Student: The target is the probable transcriptional regulatory protein YehT from Capnocytophaga.

Target sequence: MNCLIIDDEPLARIGMERLIRQYSNLKVVGTFKNAVGVTDFLKKNEVHLLFLDIEMPGINGLELAKILPEQTLVIFTTAYSQYALESYEVDALDYLVKPITPERFKKAIAKAESYHQLLSEQKTDLEATDAQYISIRANRRNYRIAHSDILYIEALKDYVIIHTFTDRYITWINLKNIHSQLPESVFVRVNKSYVVNIQHISSYTHQFVYIGDTEIPIGRTYEVIEKLGN

Starting minibinder: GKSSSSSSSSKGFRKATEEELKDMLNQLRKLLKQGKTDKYFETYFLIFIDEFKKAFKDKDEAFKFMEKVFKDDPKVLKIFKKKTKKYYQ

Predicted starting complex, target first:
């Protein structure tokens, strides 16, 4: 797994290199004193993880993180603990307060390696994008289901039924949680019991969406028509 | 798959340049003046001293370099000489 270190403080960069060498199998492919040239480097080089200092002159680490490729993992570093909430807003993998202890570093690296493993396993299955699949556990098996194959999802008490073109999958998850794992621009909750894929809606009225022969009512508090018009 | 371009960056430690050592000393001066905790300062000082000893094996050379960096700040120079002295015998 290839990483960058971005920090304007030389001892912080050296300290990070030592932690990486001693407690990980990461390969440092570059170090930067600021954000200048980082995005160009990412275009030319395979980088999986950034160790990114928040307090840098010019563009700060939080601002840089907003323009990184979505699949690039970020671990923020900072001298100040108050930035933890803001790092959450940019979906950082972890947040490390300087001076970084070996114990905290090892926890952050374990997260990064686990998440990178999951991304690599999804990538090796297909040359298609991994963002087009959801992984579920059903019938004591693990399935990968393409988003485009999902017609709608129906809630039943403590589980959901995922309706696809070919099969139905029953899994132990609530509707809110599975909806959060799907793109909200494509999957719309139409009532308490249904999430539909708008790409498979055959027709709709103010009261119903139709997916093939299936009629699904629109709940009164759900603003579904506004999303279908966009 | 597309082949990734190889980097020649190896696992070997290179010696810090004089400009890099100056930057490290200035970072430590900043930490000292900010009143950071002793543990914070000491953590980075230990990293610094390892790099500093690679570049300057002789105490007199090390002190001459620090004198050049901190020539306009004699109070800081005195503190850093005292702390560095422990690591040169």
């Amino acid at each position: 797994m290839n990483c960058l270190i971005i920090d304007d403080e030389p001892l912080a960069r050296i300290g990070m290199e030592r932690l990486i060498r001693q407690y990980s199998n990461l390969k440092v492919v570059g170090t930067f004193k600021n954000a200048v040239g980082v995005t160009d480097f990412l275009k030319k080089n395979e980088v999986h993880l950034l160790f990114l200092d928040i307090e840098m002159p010019g563009i700060n680490g939080l601002e840089l993180a907003k323009i990184l490729p979505e699949q690039t993992l970020v671990i923020f570093t900072t001298a100040y603990s108050q930035y933890a909430l803001e790092s959450y807003e940019v979906d950082a993998l972890d947040y490390l307060v300087k001076p970084i202890t070996p114990e905290r570093f090892k926890k952050a690296i374990a997260k990064a390696e686990s998440y990178h493993q999951l991304l690599s396993e999804q990538k090796t299955d297909l040359e298609a994008t991994d963002a087009q699949y959801i992984s579920i556990r059903a019938n004591r098996r693990n399935y990968r289901i393409a988003h485009s194959d999902i017609l709608y999802i129906e809630a039943l008490k403590d589980y959901v039924i995922i309706h696809t073109f070919t099969d139905r999958y029953i899994t132990w998850i609530n509707l809110k949680n599975i909806h959060s794992q799907l793109p909200e621009s494509v999957f719309v909750r139409v009532n308490k019991s249904y999430v539909v894929n708008i790409q498979h809606i055959s027709s709709y009225t103010h009261q119903f969406v139709y997916i093939g022969d299936t009629e699904i009512p629109i709940g009164r508090t759900y603003e579904v028509i506004e999303k279908l018009g966009n | 798959g597309k082949s990734s371009s190889s980097s020649s960056s190896s696992k070997g430690f290179r010696k810090a340049t004089e400009e890099e050592l100056k930057d490290m000393l200035n970072q430590l001066r900043k930490l000292l003046k900010q009143g950071k905790t002793d543990k914070y300062f000491e953590t980075y000082f230990l990293i610094f001293i390892d790099e500093f000893k690679k570049a300057f094996k002789d105490k007199d050379e090390a002190f001459k370099f620090m004198e050049k960096v901190f020539k306009d700040d004699p109070k800081v120079l005195k503190i850093f000489k005292k702390k560095t002295k422990k690591y040169y015998q």

Tutor: All structures and outcomes here come from computation, not from experiment.

Student: What about binder Gln27 to Glu, Lys36 to Tyr and Ile47 to Gln? On the target, Gln27 contacts Glu9 and Leu11, Lys36 grazes Tyr80, and Ile47 rests against Leu11, Ile14 and Arg18.

Tutor: This variant is predicted to be strongly deleterious, with no reliable placement on the target. Acid beside target Glu9 and a polar group in a greasy patch are both plausible causes.

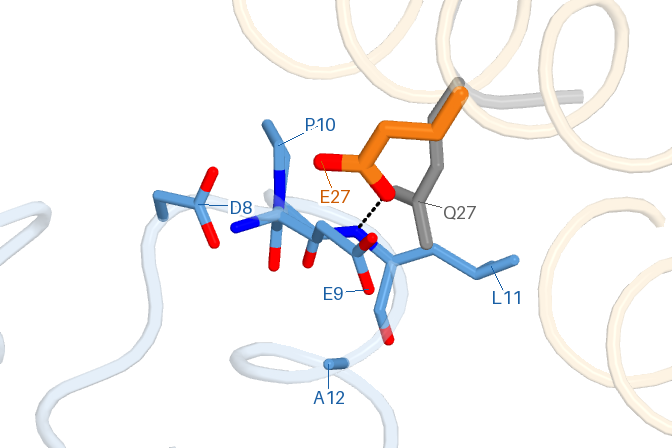
Binder Gln27 to Glu near target Glu9 and Leu11, with the old side chain gray, the new orange and target residues blue. Throughout, dashed lines are the polar contacts of just the one model drawn; the text goes by what most predictions agree on, which may be fewer bonds.

Student: Ser7 to Tyr and Lys11 to Thr, in the binder's N-terminal tail? Ser7 has no stable partner; Lys11's backbone hydrogen-bonds to target Arg21.

Tutor: The pair is superior by the score and becomes the template, the design that later swaps build on. The binder shifts, and Thr11 only brushes target Glu17. Tyr7 lies against target Gly30, Phe32 and Phe41 and hydrogen-bonds to Val29's backbone. Binder Ser6 and Ser8 gain backbone bonds, so anchoring the tail may explain the gain.

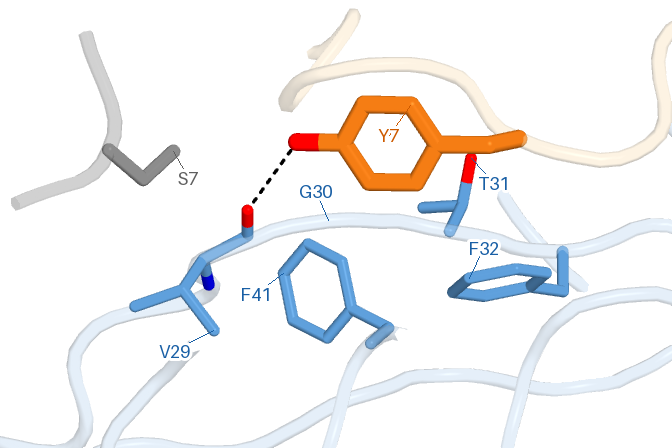
Binder Ser7 to Tyr beside target Phe32 and Phe41.

Student: Gln27 to Asn, Lys39 to Pro and Tyr40 to Arg? Gln27 bonds to target Leu11's backbone, Lys39 lacks a steady contact, and Tyr40 meets target Ala79, Lys98 and Pro99.

Tutor: Together they are predicted to be beneficial, giving a new template. Asn27 keeps the Leu11 bond and adds one to target Glu9, while Pro39 meets target Pro99. Arg40 forms a salt bridge with Glu9, despite nearby Lys98. Satisfying that acid probably helps, though no swap is isolated.

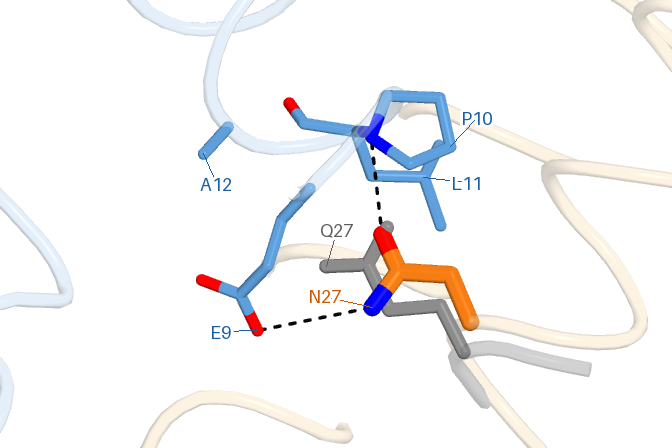
Binder Gln27 to Asn beside target Glu9, Pro10 and Leu11.

Student: Ser3 to Ala, Ser6 to Val and Ser8 to Asn? Ser3 is free, Ser6 bonds to target Lys33, Asn34 and Val36, and Ser8 to target Thr31.

Tutor: The prediction is neutral, and the template stays. The new residues only skim the target and those bonds vanish, suggesting they are individually dispensable.

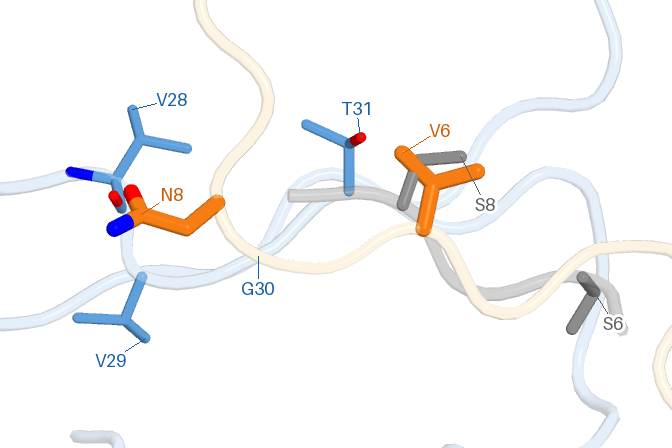
Binder Ser6 to Val and Ser8 to Asn near target Val28 through Thr31.

Student: Phe13 to Tyr, Asp23 to Met and Met24 to Trp? Phe13 leans on target Arg21. In the first helix, Asp23 grazes target Pro10, and Met24 contacts target Leu11 and Ile14.

Tutor: That is far inferior by the score, without a trustworthy complex. Tryptophan may be too bulky there, but the other swaps could contribute.

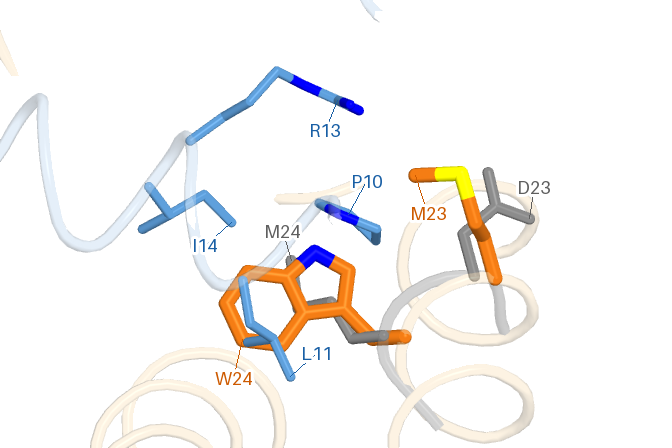
Binder Met24 to Trp and Asp23 to Met near target Pro10, Leu11 and Ile14.

Student: Phe13 to Arg, Ile47 to Leu and Glu51 to Asp? Phe13 meets target Arg21; in the second helix, Ile47 covers target Leu11 and Ile14, and Glu51 pairs with target Arg18.

Tutor: A strongly deleterious effect is predicted, and placement becomes uncertain. Arg13 could repel target Arg21, leucine branches differently, and aspartate may fall short of Arg18.

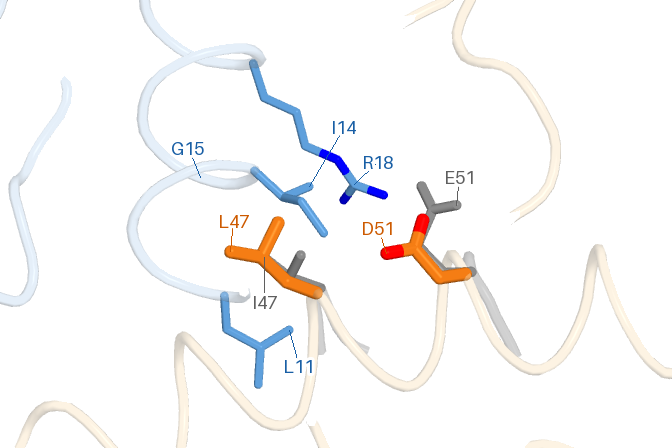
Binder Ile47 to Leu and Glu51 to Asp near target Leu11, Ile14 and Arg18.

Student: Tyr7 to Leu, Ser8 to Phe and Pro39 to Lys? On the target, they now touch Phe32 and Phe41, Thr31, and Pro99, respectively.

Tutor: The score is about level, so the template stands. The binder shifts, Leu7 loses steady contact and Lys39 only grazes Pro99. Phe8 settles against target Glu17, perhaps compensating.

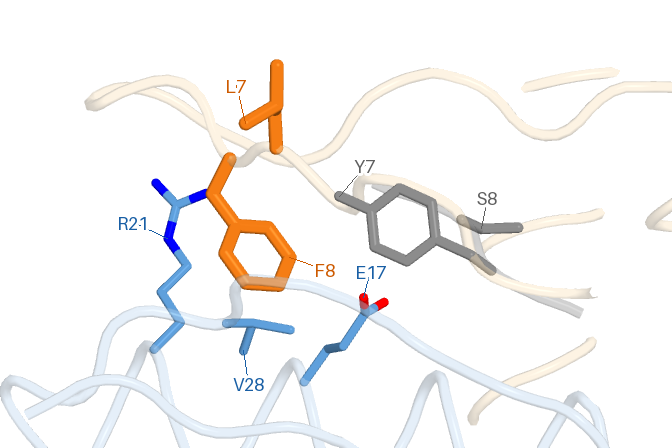
Binder Tyr7 to Leu and Ser8 to Phe near target Glu17, Arg21 and Val28.

Student: Phe13 to Trp, Arg40 to Leu and Ile47 to Trp? Their target partners include Arg21, Glu9 and Leu11, respectively.

Tutor: This variant is much inferior by the score and finds no dependable fit. Leucine cannot form the Glu9 salt bridge, and Trp47 may crowd the target's helix.

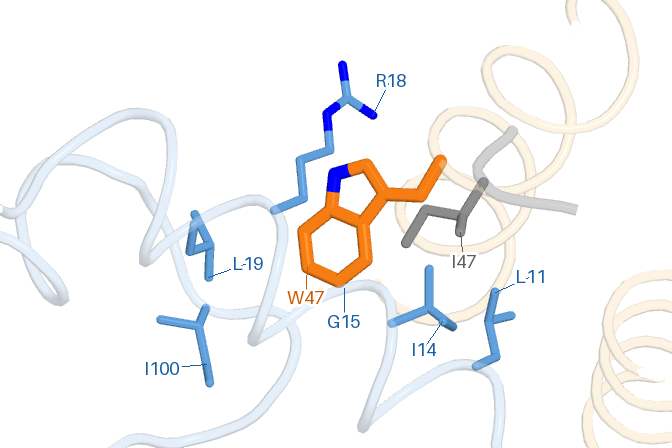
Binder Ile47 to Trp near target Leu11, Ile14 and Arg18.

Student: Ser5 to Thr and Glu51 to Gln? Ser5 brushes target Lys33; Glu51 has its salt bridge to target Arg18.

Tutor: They are predicted to be strongly deleterious. The binder moves, Thr5 has no stable contact, and Gln51 scarcely reaches Arg18. Tail bonds also break, but neutral variants lose those too, so the missing charge is the likelier cause.

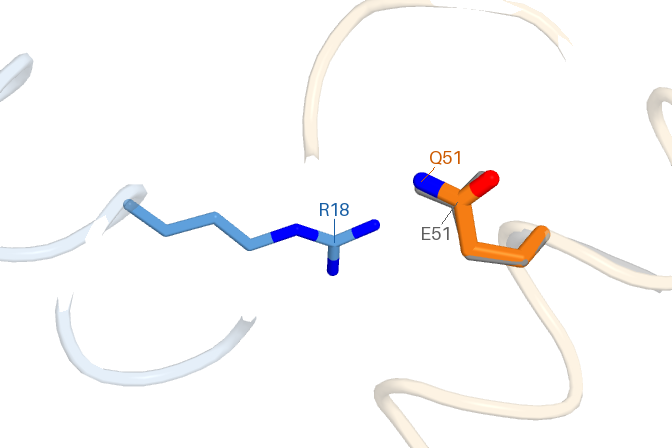
Binder Glu51 to Gln beside target Arg18.

Student: Ser6 to Trp and Ser8 to Gln, where the serines bond to target Thr31, Lys33, Asn34 and Val36?

Tutor: Neutral by the score, and not carried forward. Trp6 skims Thr31, Gln8 has no steady partner, and binder Tyr7 loses contacts. These losses don't explain the level outcome.

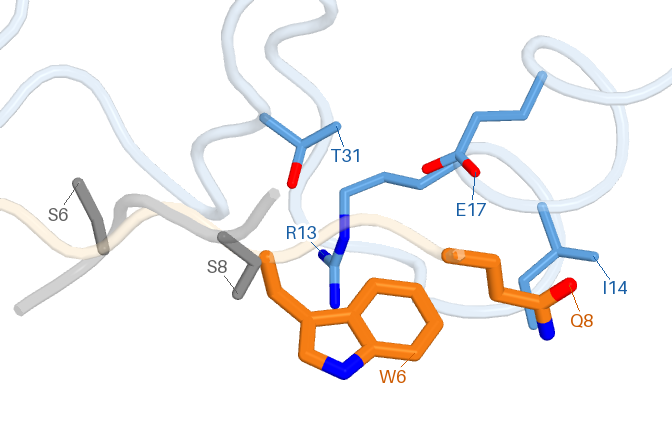
Binder Ser6 to Trp and Ser8 to Gln near target Arg13, Glu17 and Thr31.

Student: Tyr7 to Trp and Phe48 to Glu? Tyr7 lies on target Phe32 and Phe41, and Phe48 on target Leu11.

Tutor: The prediction is strongly deleterious, with no credible binding arrangement. Burying a charge against Leu11 would probably be costly.

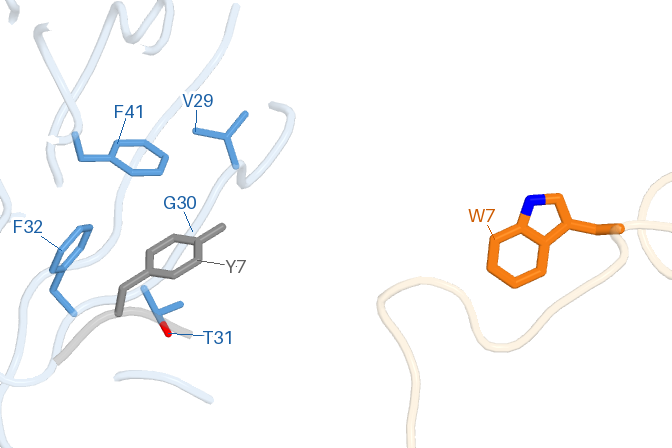
Binder Tyr7 to Trp near target Phe32 and Phe41.

Student: Ser3 to Leu, Phe13 to Met and Arg40 to Asp? Ser3 is free, Phe13 contacts target Arg21, and Arg40 pairs with target Glu9.

Tutor: By the score this is far inferior, and its position is unresolved. Asp40 may turn attraction to Glu9 into repulsion.

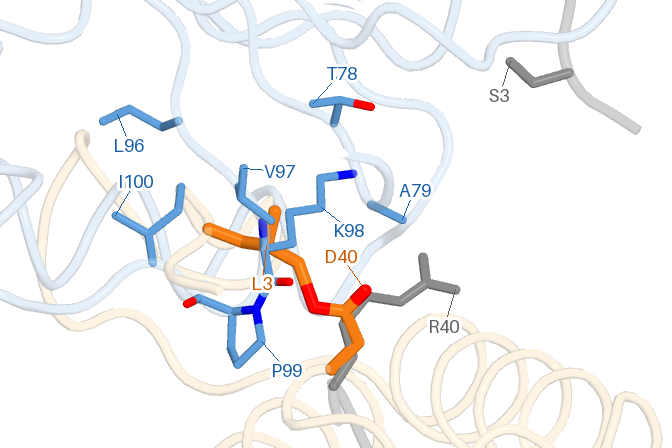
Binder Arg40 to Asp and Ser3 to Leu, with target Ala79, Lys98 and Pro99.

Student: Tyr7 to Trp with Phe13 to Pro? Tyr7 still meets target Phe32 and Phe41, and Phe13 target Arg21.

Tutor: This pair is predicted to be neutral, leaving the template unchanged. Trp7 keeps both aromatic contacts, while Pro13 has no steady partner. So Phe13's ring seems dispensable, and Phe48 to Glu probably caused the earlier drop alongside Trp7.

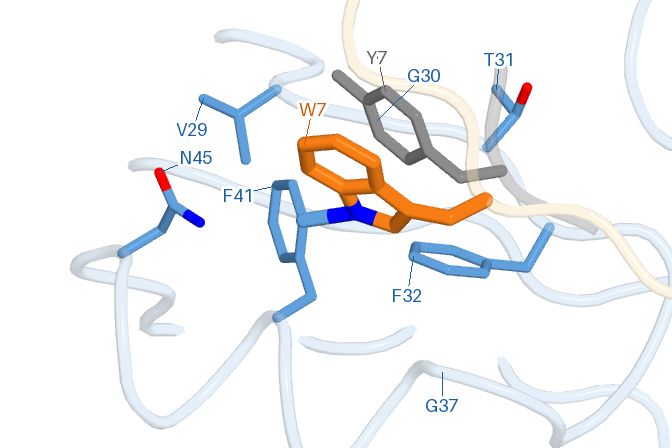
Binder Tyr7 to Trp beside target Phe32 and Phe41.

Student: Ser6 to Gly and Gly12 to Leu? Ser6 bonds to target Lys33, Asn34 and Val36; Gly12's backbone bonds to target Arg21.

Tutor: The variant is superior by the score and becomes the template. Gly6 pairs backbone to backbone with Lys33 and Val36, perhaps helped by its flexibility. Leu12 lightly touches target Glu17, Arg18 and Arg21. Binder Tyr7 loses some contacts, and either swap could deserve credit.

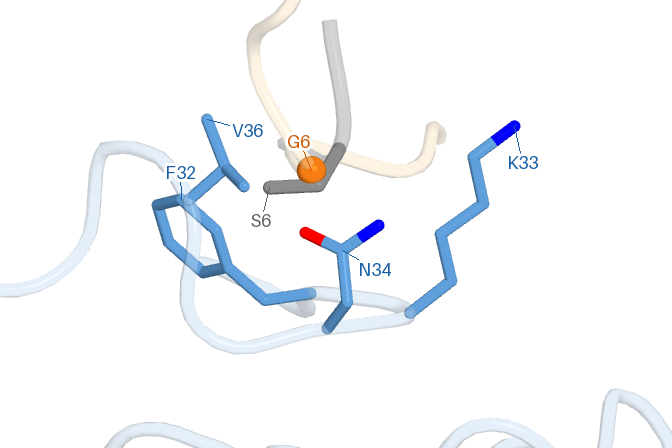
Binder Ser6 to Gly beside target Lys33 and Val36.

Student: Ser8 to Val, Phe13 to Asp and Met24 to Gln? On the target, Ser8 bonds to Arg13 and Thr31, Phe13 meets Arg21, and Met24 touches Pro10, Leu11 and Ile14.

Tutor: These are predicted to be beneficial and are kept. Val8 retains the Thr31 backbone bonds and nestles against target Arg13, Phe32 and Lys33. Asp13 forms a salt bridge with Arg21, while Gln24 keeps Pro10 and Leu11. Strand-favoring valine and the charge pair may both help.

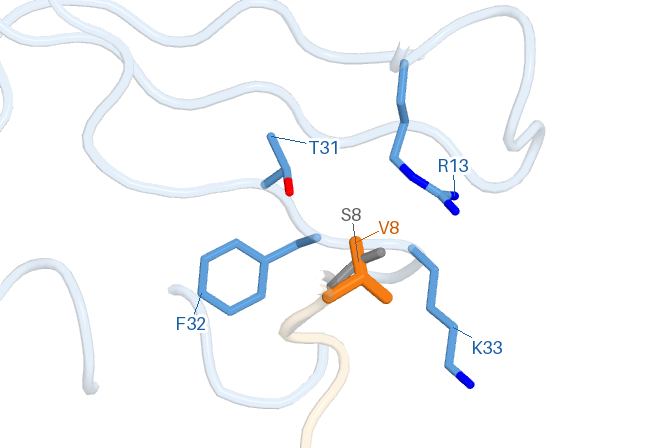
Binder Ser8 to Val among target Arg13, Thr31, Phe32 and Lys33.

Student: Which design is best overall?

Tutor: This last template, far superior to the start by the score, with a confidently predicted interface: GKSSSGYVSSTLDRKATEEELKDQLNNLRKLLKQGKTDPRFETYFLIFIDEFKKAFKDKDEAFKFMEKVFKDDPKVLKIFKKKTKKYYQ

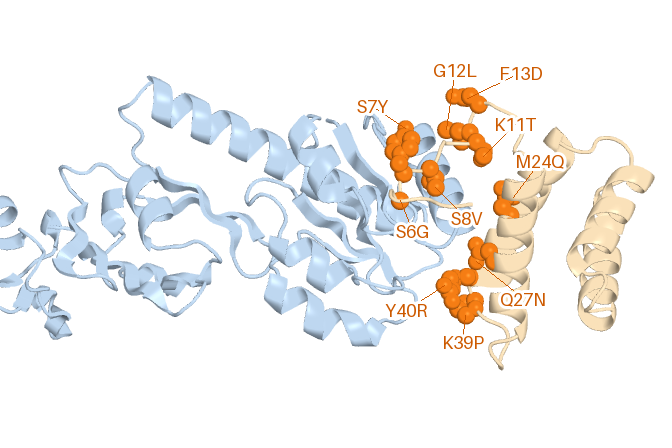
The final complex, with the target pale blue, the binder pale orange and side chains changed from the start as orange spheres.

Student: What does this target want?

Tutor: The predictions favor hydrophobic cover for target Leu11 and Ile14, supplied by binder Leu28, Tyr44, Ile47 and Phe48. Around it, they favor complementary partners: binder Asp50 and Glu51 for target Arg18, Asp13 for target Arg21, and Asn27 and Arg40 for target Glu9. The tail is more forgiving, but does best with Gly6, an aromatic at 7 and Val8 along target Thr31 to Val36.

They disfavor acids at binder positions 27, 40 and 48, tryptophan at 24, replacing Ile47, and shortening or neutralizing Glu51. Since the swaps come in groups, each preference remains an inference.